# Designing a minibinder for a Halomonas porin

Target, a Halomonas porin (possibly one domain of it): MFGQNEQASDVTSYASPHFGGFQFVGAAIAVDAQNDQDFDVYTGRLLYNEGPLNFGLGHTKIKRPGIDSLYRTSFGLGYDLGMFQLGGVYEHNNDRENSNASSDFDAWAINISADLTDKWSLSAGYAENDKNLDLDNDVVVGSVRHHFNKKVYAFLEAARYDRTDNNVSGGLNVSF

Starting minibinder: EEEEEPTELSMYVDNTGNLFIEIQTDDGTIVIVIDKDGNIKVYDGDDPNLPPYVRYRRQHQLFQQFQ

A model of the two together, with the target as the first chain:
């Protein structure tokens, strides 16, 4: 089965010219999955960047095979203090099956990071959601990053969850 | 119409031996999880059933998408 199936994805996207610090970005993604599972994703974002302030509003629809679409509305806010960067994100998810609103959930996070040198940064963050109250709903994370250059950094992160054991991970991140 | 290209890629291992590959584009994120036994699961970055640690990193990546 694996390796013999066709998989295709089509992306149509638009990014407006910048206008007074604002930019609109939209996309439609069609993903053919194996076993007759197709996903279509439609997203739109309004972005603002002026001076140290940035924010964004987003709305995404995810069509899922055999169940109601997921709708996600999100808001992000950031402020650049030079050495420090502050941020927060909030999202509301309409994740209904058969129009049952009790499966809707919110998620949000806040983060602070500090550029200690050209190569080293630290961050700390807190995130919370009410997706499933029987599982982990909040986490505190601390991380350290070493930037080899503008595109590559290594990181080590530690996370403390409300229900499961703490997690430690390490890895690499590459930007293009 | 333009083809989407990766804007960011992360690879990391947690303390239980899971390998994660997160591929971010302007339109979204794909997360690949390979457990210690070699089983592979692929998630959309907006999947509400993402593993807990990946949910944190997804929220961090969502924040970066607004910058």
């Amino acid at each position: 089965m694996f390796g013999q199936n066709e998989q295709a994805s089509d992306v149509t996207s638009y990014a407006s010219p910048h206008f007074g610090g604002f930019q609109f970005v939209g996309a439609a993604i069609a993903v053919d999955a194996q076993n007759d599972q197709d996903f279509d994703v439609y997203t739109g974002r309004l972005l603002y960047n002026e001076g140290p302030l940035n924010f964004g509003l987003g709305h995404t629809k995810i069509k899922r095979p055999g169940i109601d679409s997921l709708y996600r509305t999100s808001f992000g806010l950031g402020y650049d203090l030079g050495m420090f960067q502050l941020g927060g994100v909030y999202e509301h998810n309409n994740d209904r099956e058969n129009s049952n609103a009790s499966s809707d959930f919110d998620a949000w996070a806040i983060n602070i990071s500090a550029d200690l040198t050209d190569k080293w940064s630290l961050s700390a963050g807190y995130a919370e959601n009410d997706k499933n109250l029987d599982l982990d709903n909040d986490v505190v994370v601390g991380s350290v990053r070493h930037h080899f250059n503008k595109k590559v950094y290594a990181f080590l992160e530690a996370a403390r969850y409300d229900r499961t054991d703490n997690n430690v991970s390490g890895g690499l991140n590459v930007s293009f | 119409e333009e083809e989407e290209e990766p804007t960011e890629l992360s690879m990391y291992v947690d303390n239980t031996g899971n390998l994660f590959i997160e591929i971010q584009t302007d339109d979204g994120t794909i997360v690949i999880v390979i457990d210690k036994d070699g089983n592979i699961k692929v998630y959309d970055g907006d999947d509400p059933n993402l593993p807990p640690y990946v949910r944190y990193r997804r929220q961090h990546q969502l924040f970066q998408q607004f910058q």

The site lies mostly on the porin's strands. The binder's first strand pairs with target residues V168 to F176, and its helix lies across the neighboring sheet. All structures and binding outcomes here are computed, with none measured in a laboratory. Each candidate is compared with the working design, the best so far, and replaces it only where stated.

## Candidate 1

Q: What follows from the binder replacements E to K at position 4, P to L at 6, S to I at 10 and Y to F at 12?

A: Predicted affinity falls, and no reliable pose emerges. Loop residue P6 originally rests on target F176. In the first strand, Y12 lies against target F155 and S10 hydrogen-bonds to target N173, which isoleucine's side chain cannot do.

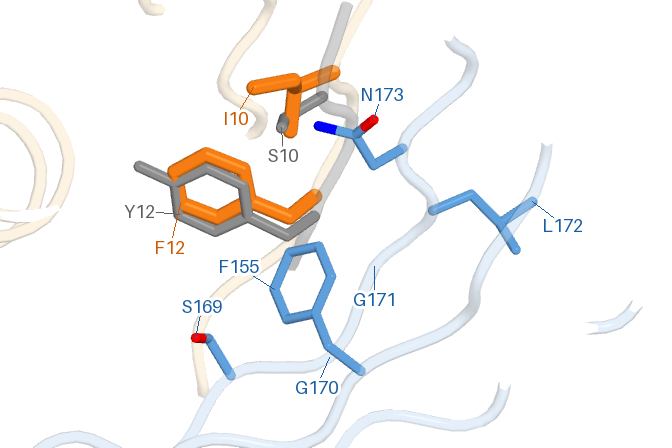
Binder Y to F at 12 and S to I at 10 (old side chains gray, new orange) near target F155 and N173 (blue). Only one of the repeated predictions is pictured each time, with dashes for its possible hydrogen bonds; the description keeps to bonds found in a majority of the models.

## Candidate 2

Q: How do E to L at position 4, Y to I at 12 and Q to M at 65 fare?

A: The candidate ranks worse, with an uncertain pose. Removing the ring beside target F155 or the helix's hydrogen bond from Q65 to target R45 may be responsible.

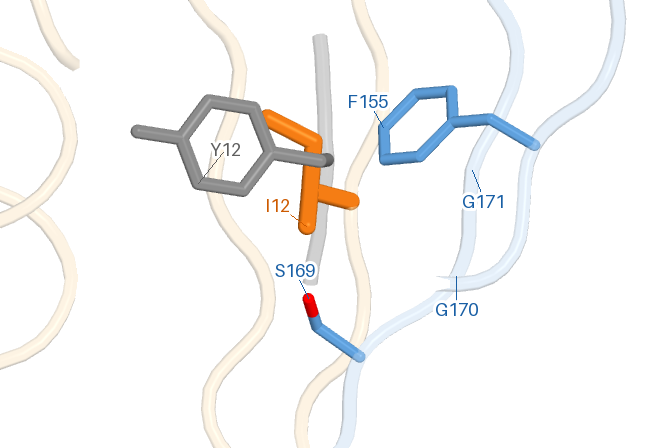
Binder Y to I at 12 near target F155.

## Candidate 3

Q: What about L to E at position 9, Y to F at 56, R to K at 57 and F to D at 63?

A: These are predicted to diminish binding, and the model cannot place the binder reliably. L9 normally pairs with target V174. On the helix, Y56 covers target V139 and V141, R57 forms a salt bridge with target E157, and F63 meets target L77, G78 and G87. That last, uncharged patch probably suits aspartate poorly.

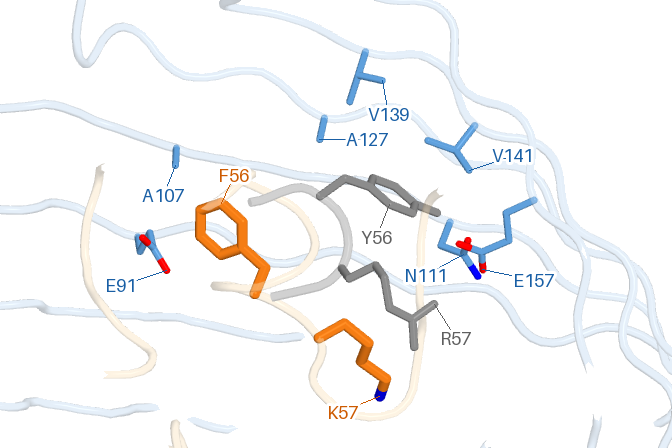
Binder Y to F at 56 and R to K at 57, overlaid on the earlier pose near target V139, V141 and E157.

## Candidate 4

Q: What happens with N to D at position 15, D to N at 46 and L to R at 62?

A: Predicted affinity rises, making this the working design. In the loops, D15 trades a hydrogen bond to target N167 for one to the target's V168 backbone, while N46 hydrogen-bonds to target R72 in place of a salt bridge. Helix position 62 leaves target V89 for a salt bridge with target E91, which may offset its closeness to the positive R72.

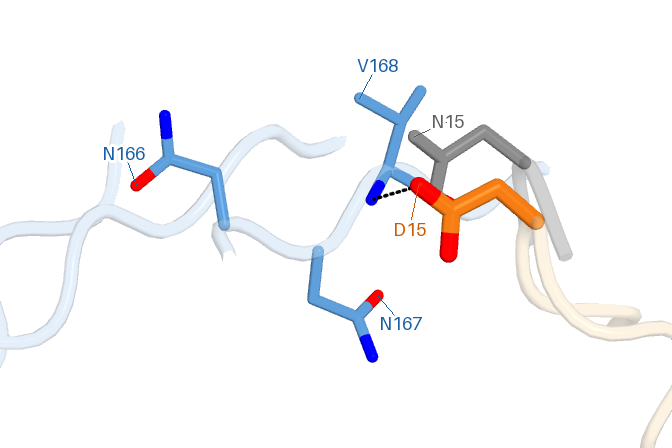
Binder N to D at 15 near target N167 and V168.

## Candidate 5

Q: How do E to F at position 5, E to T at 8 and P to M at 52 compare?

A: The calculation disfavors them. Loop position 5 stays without a steady partner. On the helix, M52 extends its contact from target D136 through V139. In the strand, however, the shorter T8 loses a hydrogen bond to target S175, and S10 loses its bond to target N173, perhaps outweighing the added packing.

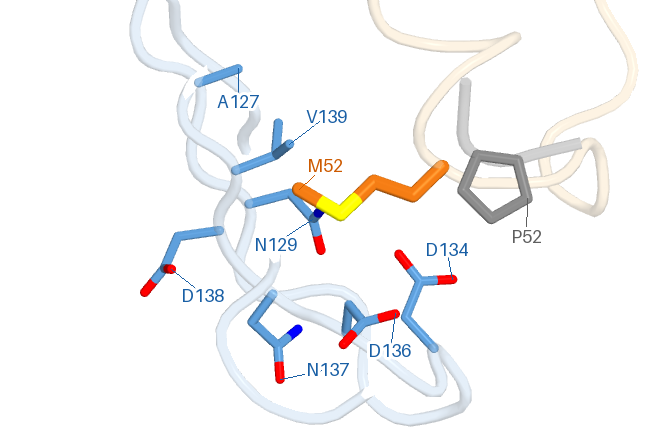
Binder P to M at 52 near target D136 to V139.

## Candidate 6

Q: What comes of E to R at position 8, S to V at 10 and K to F at 41?

A: The candidate is predicted to bind far more weakly, with no dependable pose. K41, in the fourth strand, only grazes the target. The likelier cause is disruption of the hydrogen bonds from E8 and S10 to target S175 and N173.

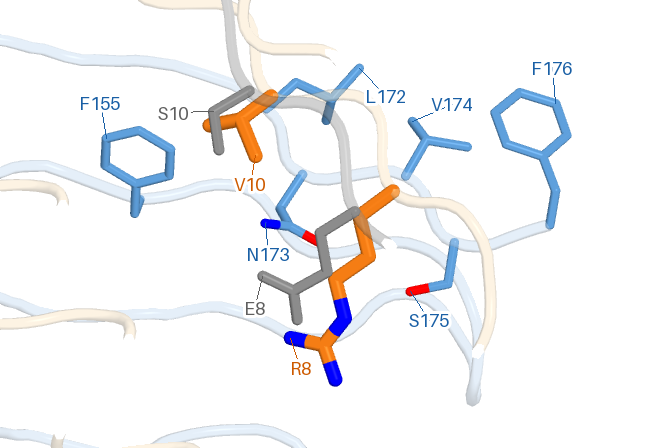
Binder E to R at 8 and S to V at 10 near target N173 and S175.

## Candidate 7

Q: What results from E to D at position 4, E to L at 8 and Q to M at 59?

A: This ranks worse. D4 loses a faint contact with target S13. Helix residue M59 adds target E91, A107 and A109 to its neighbors. L8 still touches target S175 but cannot hydrogen-bond to it, again suggesting that extra packing may not repay lost strand bonds.

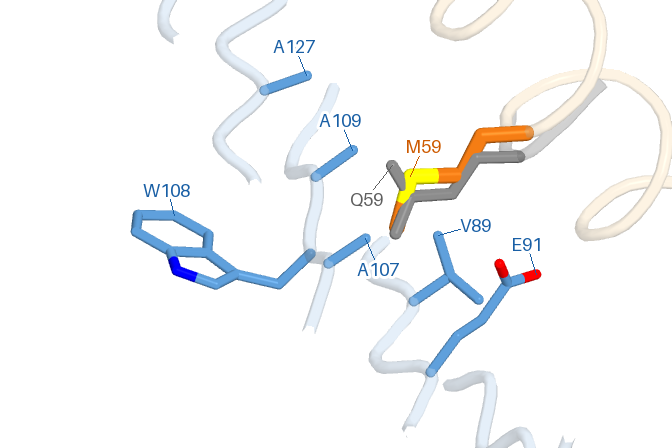
Binder Q to M at 59 near target V89, E91 and A107 to A109.

## Candidate 8

Q: How do P to A at position 48, R to K at 55, R to M at 57 and Q to S at 67 perform?

A: Predicted affinity falls sharply, and the pose is unresolved. In the working design, loop residue P48 sits against target L70 and F105, terminal Q67 touches target N54, and R55 and R57 form salt bridges with target D134 and E157. Neutral methionine cannot keep the latter bridge, one plausible cost.

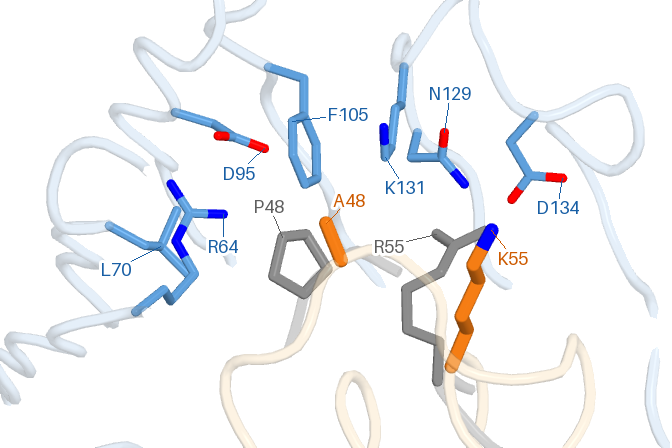
Binder P to A at 48 and R to K at 55, overlaid on the earlier pose near target L70, F105 and D134.

## Candidate 9

Q: What follows from M to I at position 11, D to F at 27 and F to Q at 63?

A: They are predicted to boost binding greatly and enter the working design. I11 keeps the backbone pairing with target L172. Loop position 27, previously touching only target A27, now spreads a ring over target V25, A27, T43 and R45. Q63 exchanges aromatic packing for a hydrogen bond to the target's L77 backbone and contact with V89. Both new interactions could contribute, but neither is tested alone.

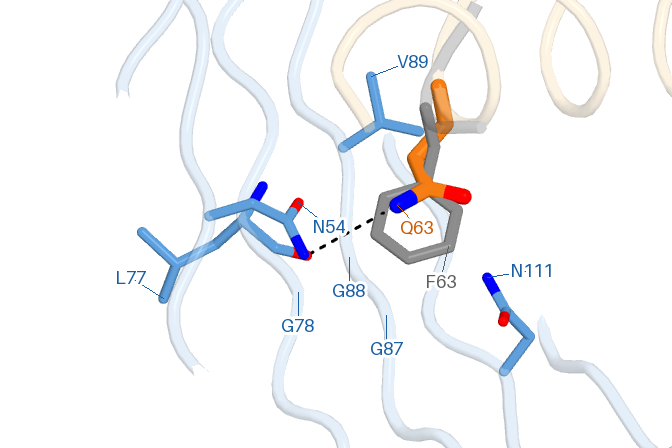
Binder F to Q at 63 near target L77 and V89.

## Candidate 10

Q: What about E to D at position 2, Y to W at 56, Q to F at 63 and F to L at 66?

A: The calculation strongly disfavors them. D2 loses a marginal contact, W56 shifts from target A127 to V139, and F63 gives up the hydrogen bond to target L77. Near the helix's end, F66 covers a broad patch including target G56, G58 and G76, whereas L66 here reaches only target R45. The individual costs cannot be separated.

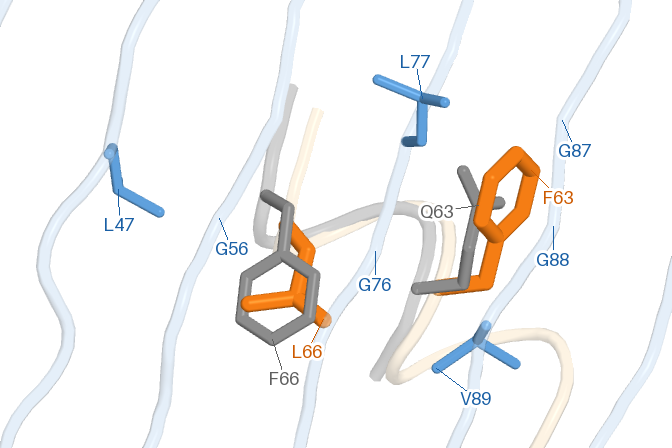
Binder F to L at 66 and Q to F at 63 near target G56, G76, L77 and V89.

## Candidate 11

Q: What happens with E to D at position 2, Y to W at 56 and Q to R at 65?

A: Predicted binding is much weaker, and the pose shifts. Position 2 remains peripheral. The bulkier W56 leaves target A127 and V141 and merely brushes E157. R65 loses the hydrogen bond to target R45, possibly because the two positive charges repel.

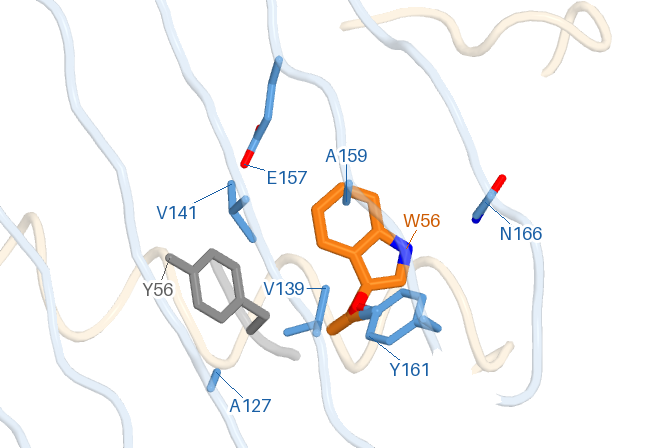
Binder Y to W at 56 near target A127, V141 and E157.

## Candidate 12

Q: How do L to Y at position 9, Q to M at 65 and F to Q at 66 fare?

A: They rank far worse, without a trustworthy pose. L9 normally rests against target F176. Methionine cannot reproduce Q65's hydrogen bond to target R45, and polar glutamine probably suits F66's largely nonpolar patch poorly.

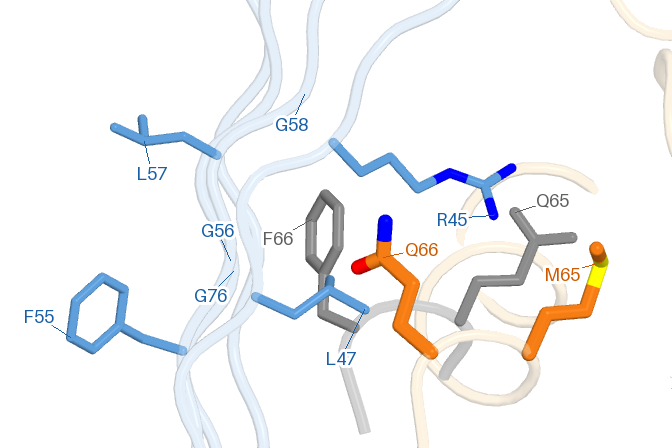
Binder F to Q at 66 and Q to M at 65, overlaid on the earlier pose near target R45, L47 and G56.

## Candidate 13

Q: What results from E to F at position 5, T to K at 16, H to M at 60 and F to L at 66?

A: The candidate is predicted to bind more tightly and becomes the working design. Loop residue K16 reaches target D165 and hydrogen-bonds to the target's N166 backbone, where threonine has no steady partner. This may explain the gain, since F5 has no lasting contact and helix residue M60 only skims the target. L66 now retains most of phenylalanine's patch, so its fit seems to depend on the accompanying replacements.

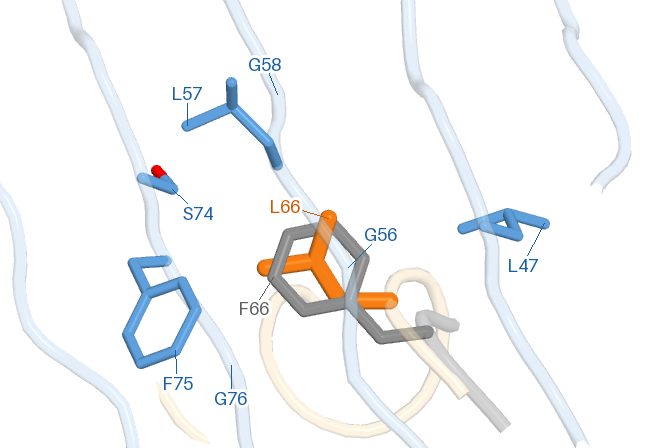
Binder F to L at 66 near target G56, L57 and S74 to G76.

## Candidate 14

Q: What comes of L to I at position 9, R to E at 57, Q to F at 63 and L to R at 66?

A: Predicted affinity drops steeply, and the binder moves. I9 preserves its strand pairing, but E57 loses the salt bridge to target E157, which now shares its charge. F63 loses glutamine's current hydrogen bond, to target N111. R66 abandons leucine's patch, perhaps repelled by target R45.

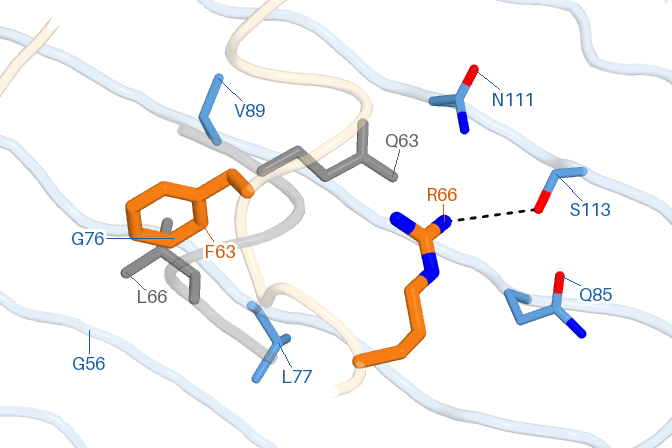
Binder L to R at 66 and Q to F at 63, with the old binder overlaid on the new pose, near target G56, G76 and V89.

## Candidate 15

Q: How do E to R at position 8, D to V at 44 and Q to H at 67 compare?

A: They are predicted to diminish binding substantially. H67 gains a hydrogen bond to target N54, and fourth-strand V44 trades a slight touch on target I62 for packing against F39. However, R8 loses glutamate's hydrogen bond to target N173, and bonds from N46 and Q59 to target R72 and E91 also disappear. These losses plausibly dominate.

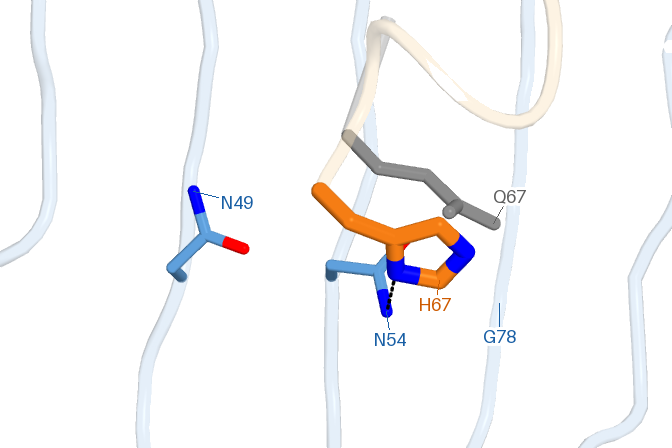
Binder Q to H at 67 near target N54.

## The final design

Candidate 13 is best overall, carrying the replacements from candidates 4, 9 and 13. It ranks far better than the start, with a confidently predicted interface.

Final sequence: EEEEFPTELSIYVDDKGNLFIEIQTDFGTIVIVIDKDGNIKVYDGNDPNLPPYVRYRRQMQRQQQLQ

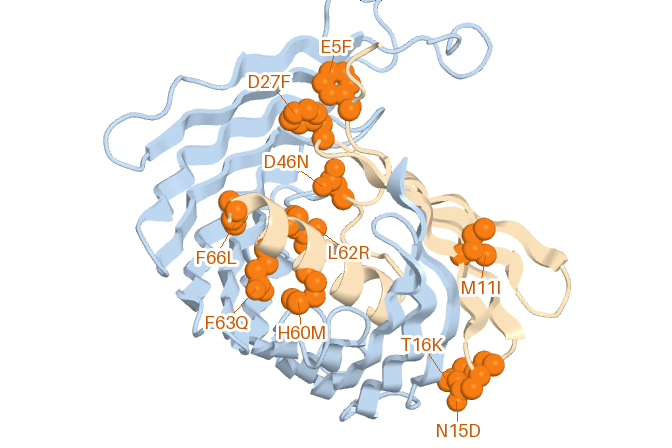
The final complex, with the target pale blue, the binder pale orange and side chains differing from the start as orange spheres.

## What this target wants

Because replacements come in groups, these preferences are inferences. The predictions favor backbone pairing of binder positions 7 to 15 with the target's last strand, supported by hydrogen bonds from E8 and S10 to target N173 and a ring at 12 against target F155. In the loops, they favor an aromatic residue at 27 near target A27, a hydrogen-bonding residue at 46 for target R72, and a long, positive side chain at 16 near target D165.

Along the helix, the favored pattern has Y53 and R57 engaging target E157, Y56 against target V141, and Q59 and R62 meeting target E91. Glutamines at 63 and 65 supply hydrogen bonds, while leucine or phenylalanine at 66 covers the patch around target G56 and G76.

The calculation disfavors candidates that replace E8, S10, Y12, Y56, R57 or Q65, restore phenylalanine at 63, or put a polar or charged side chain at 66.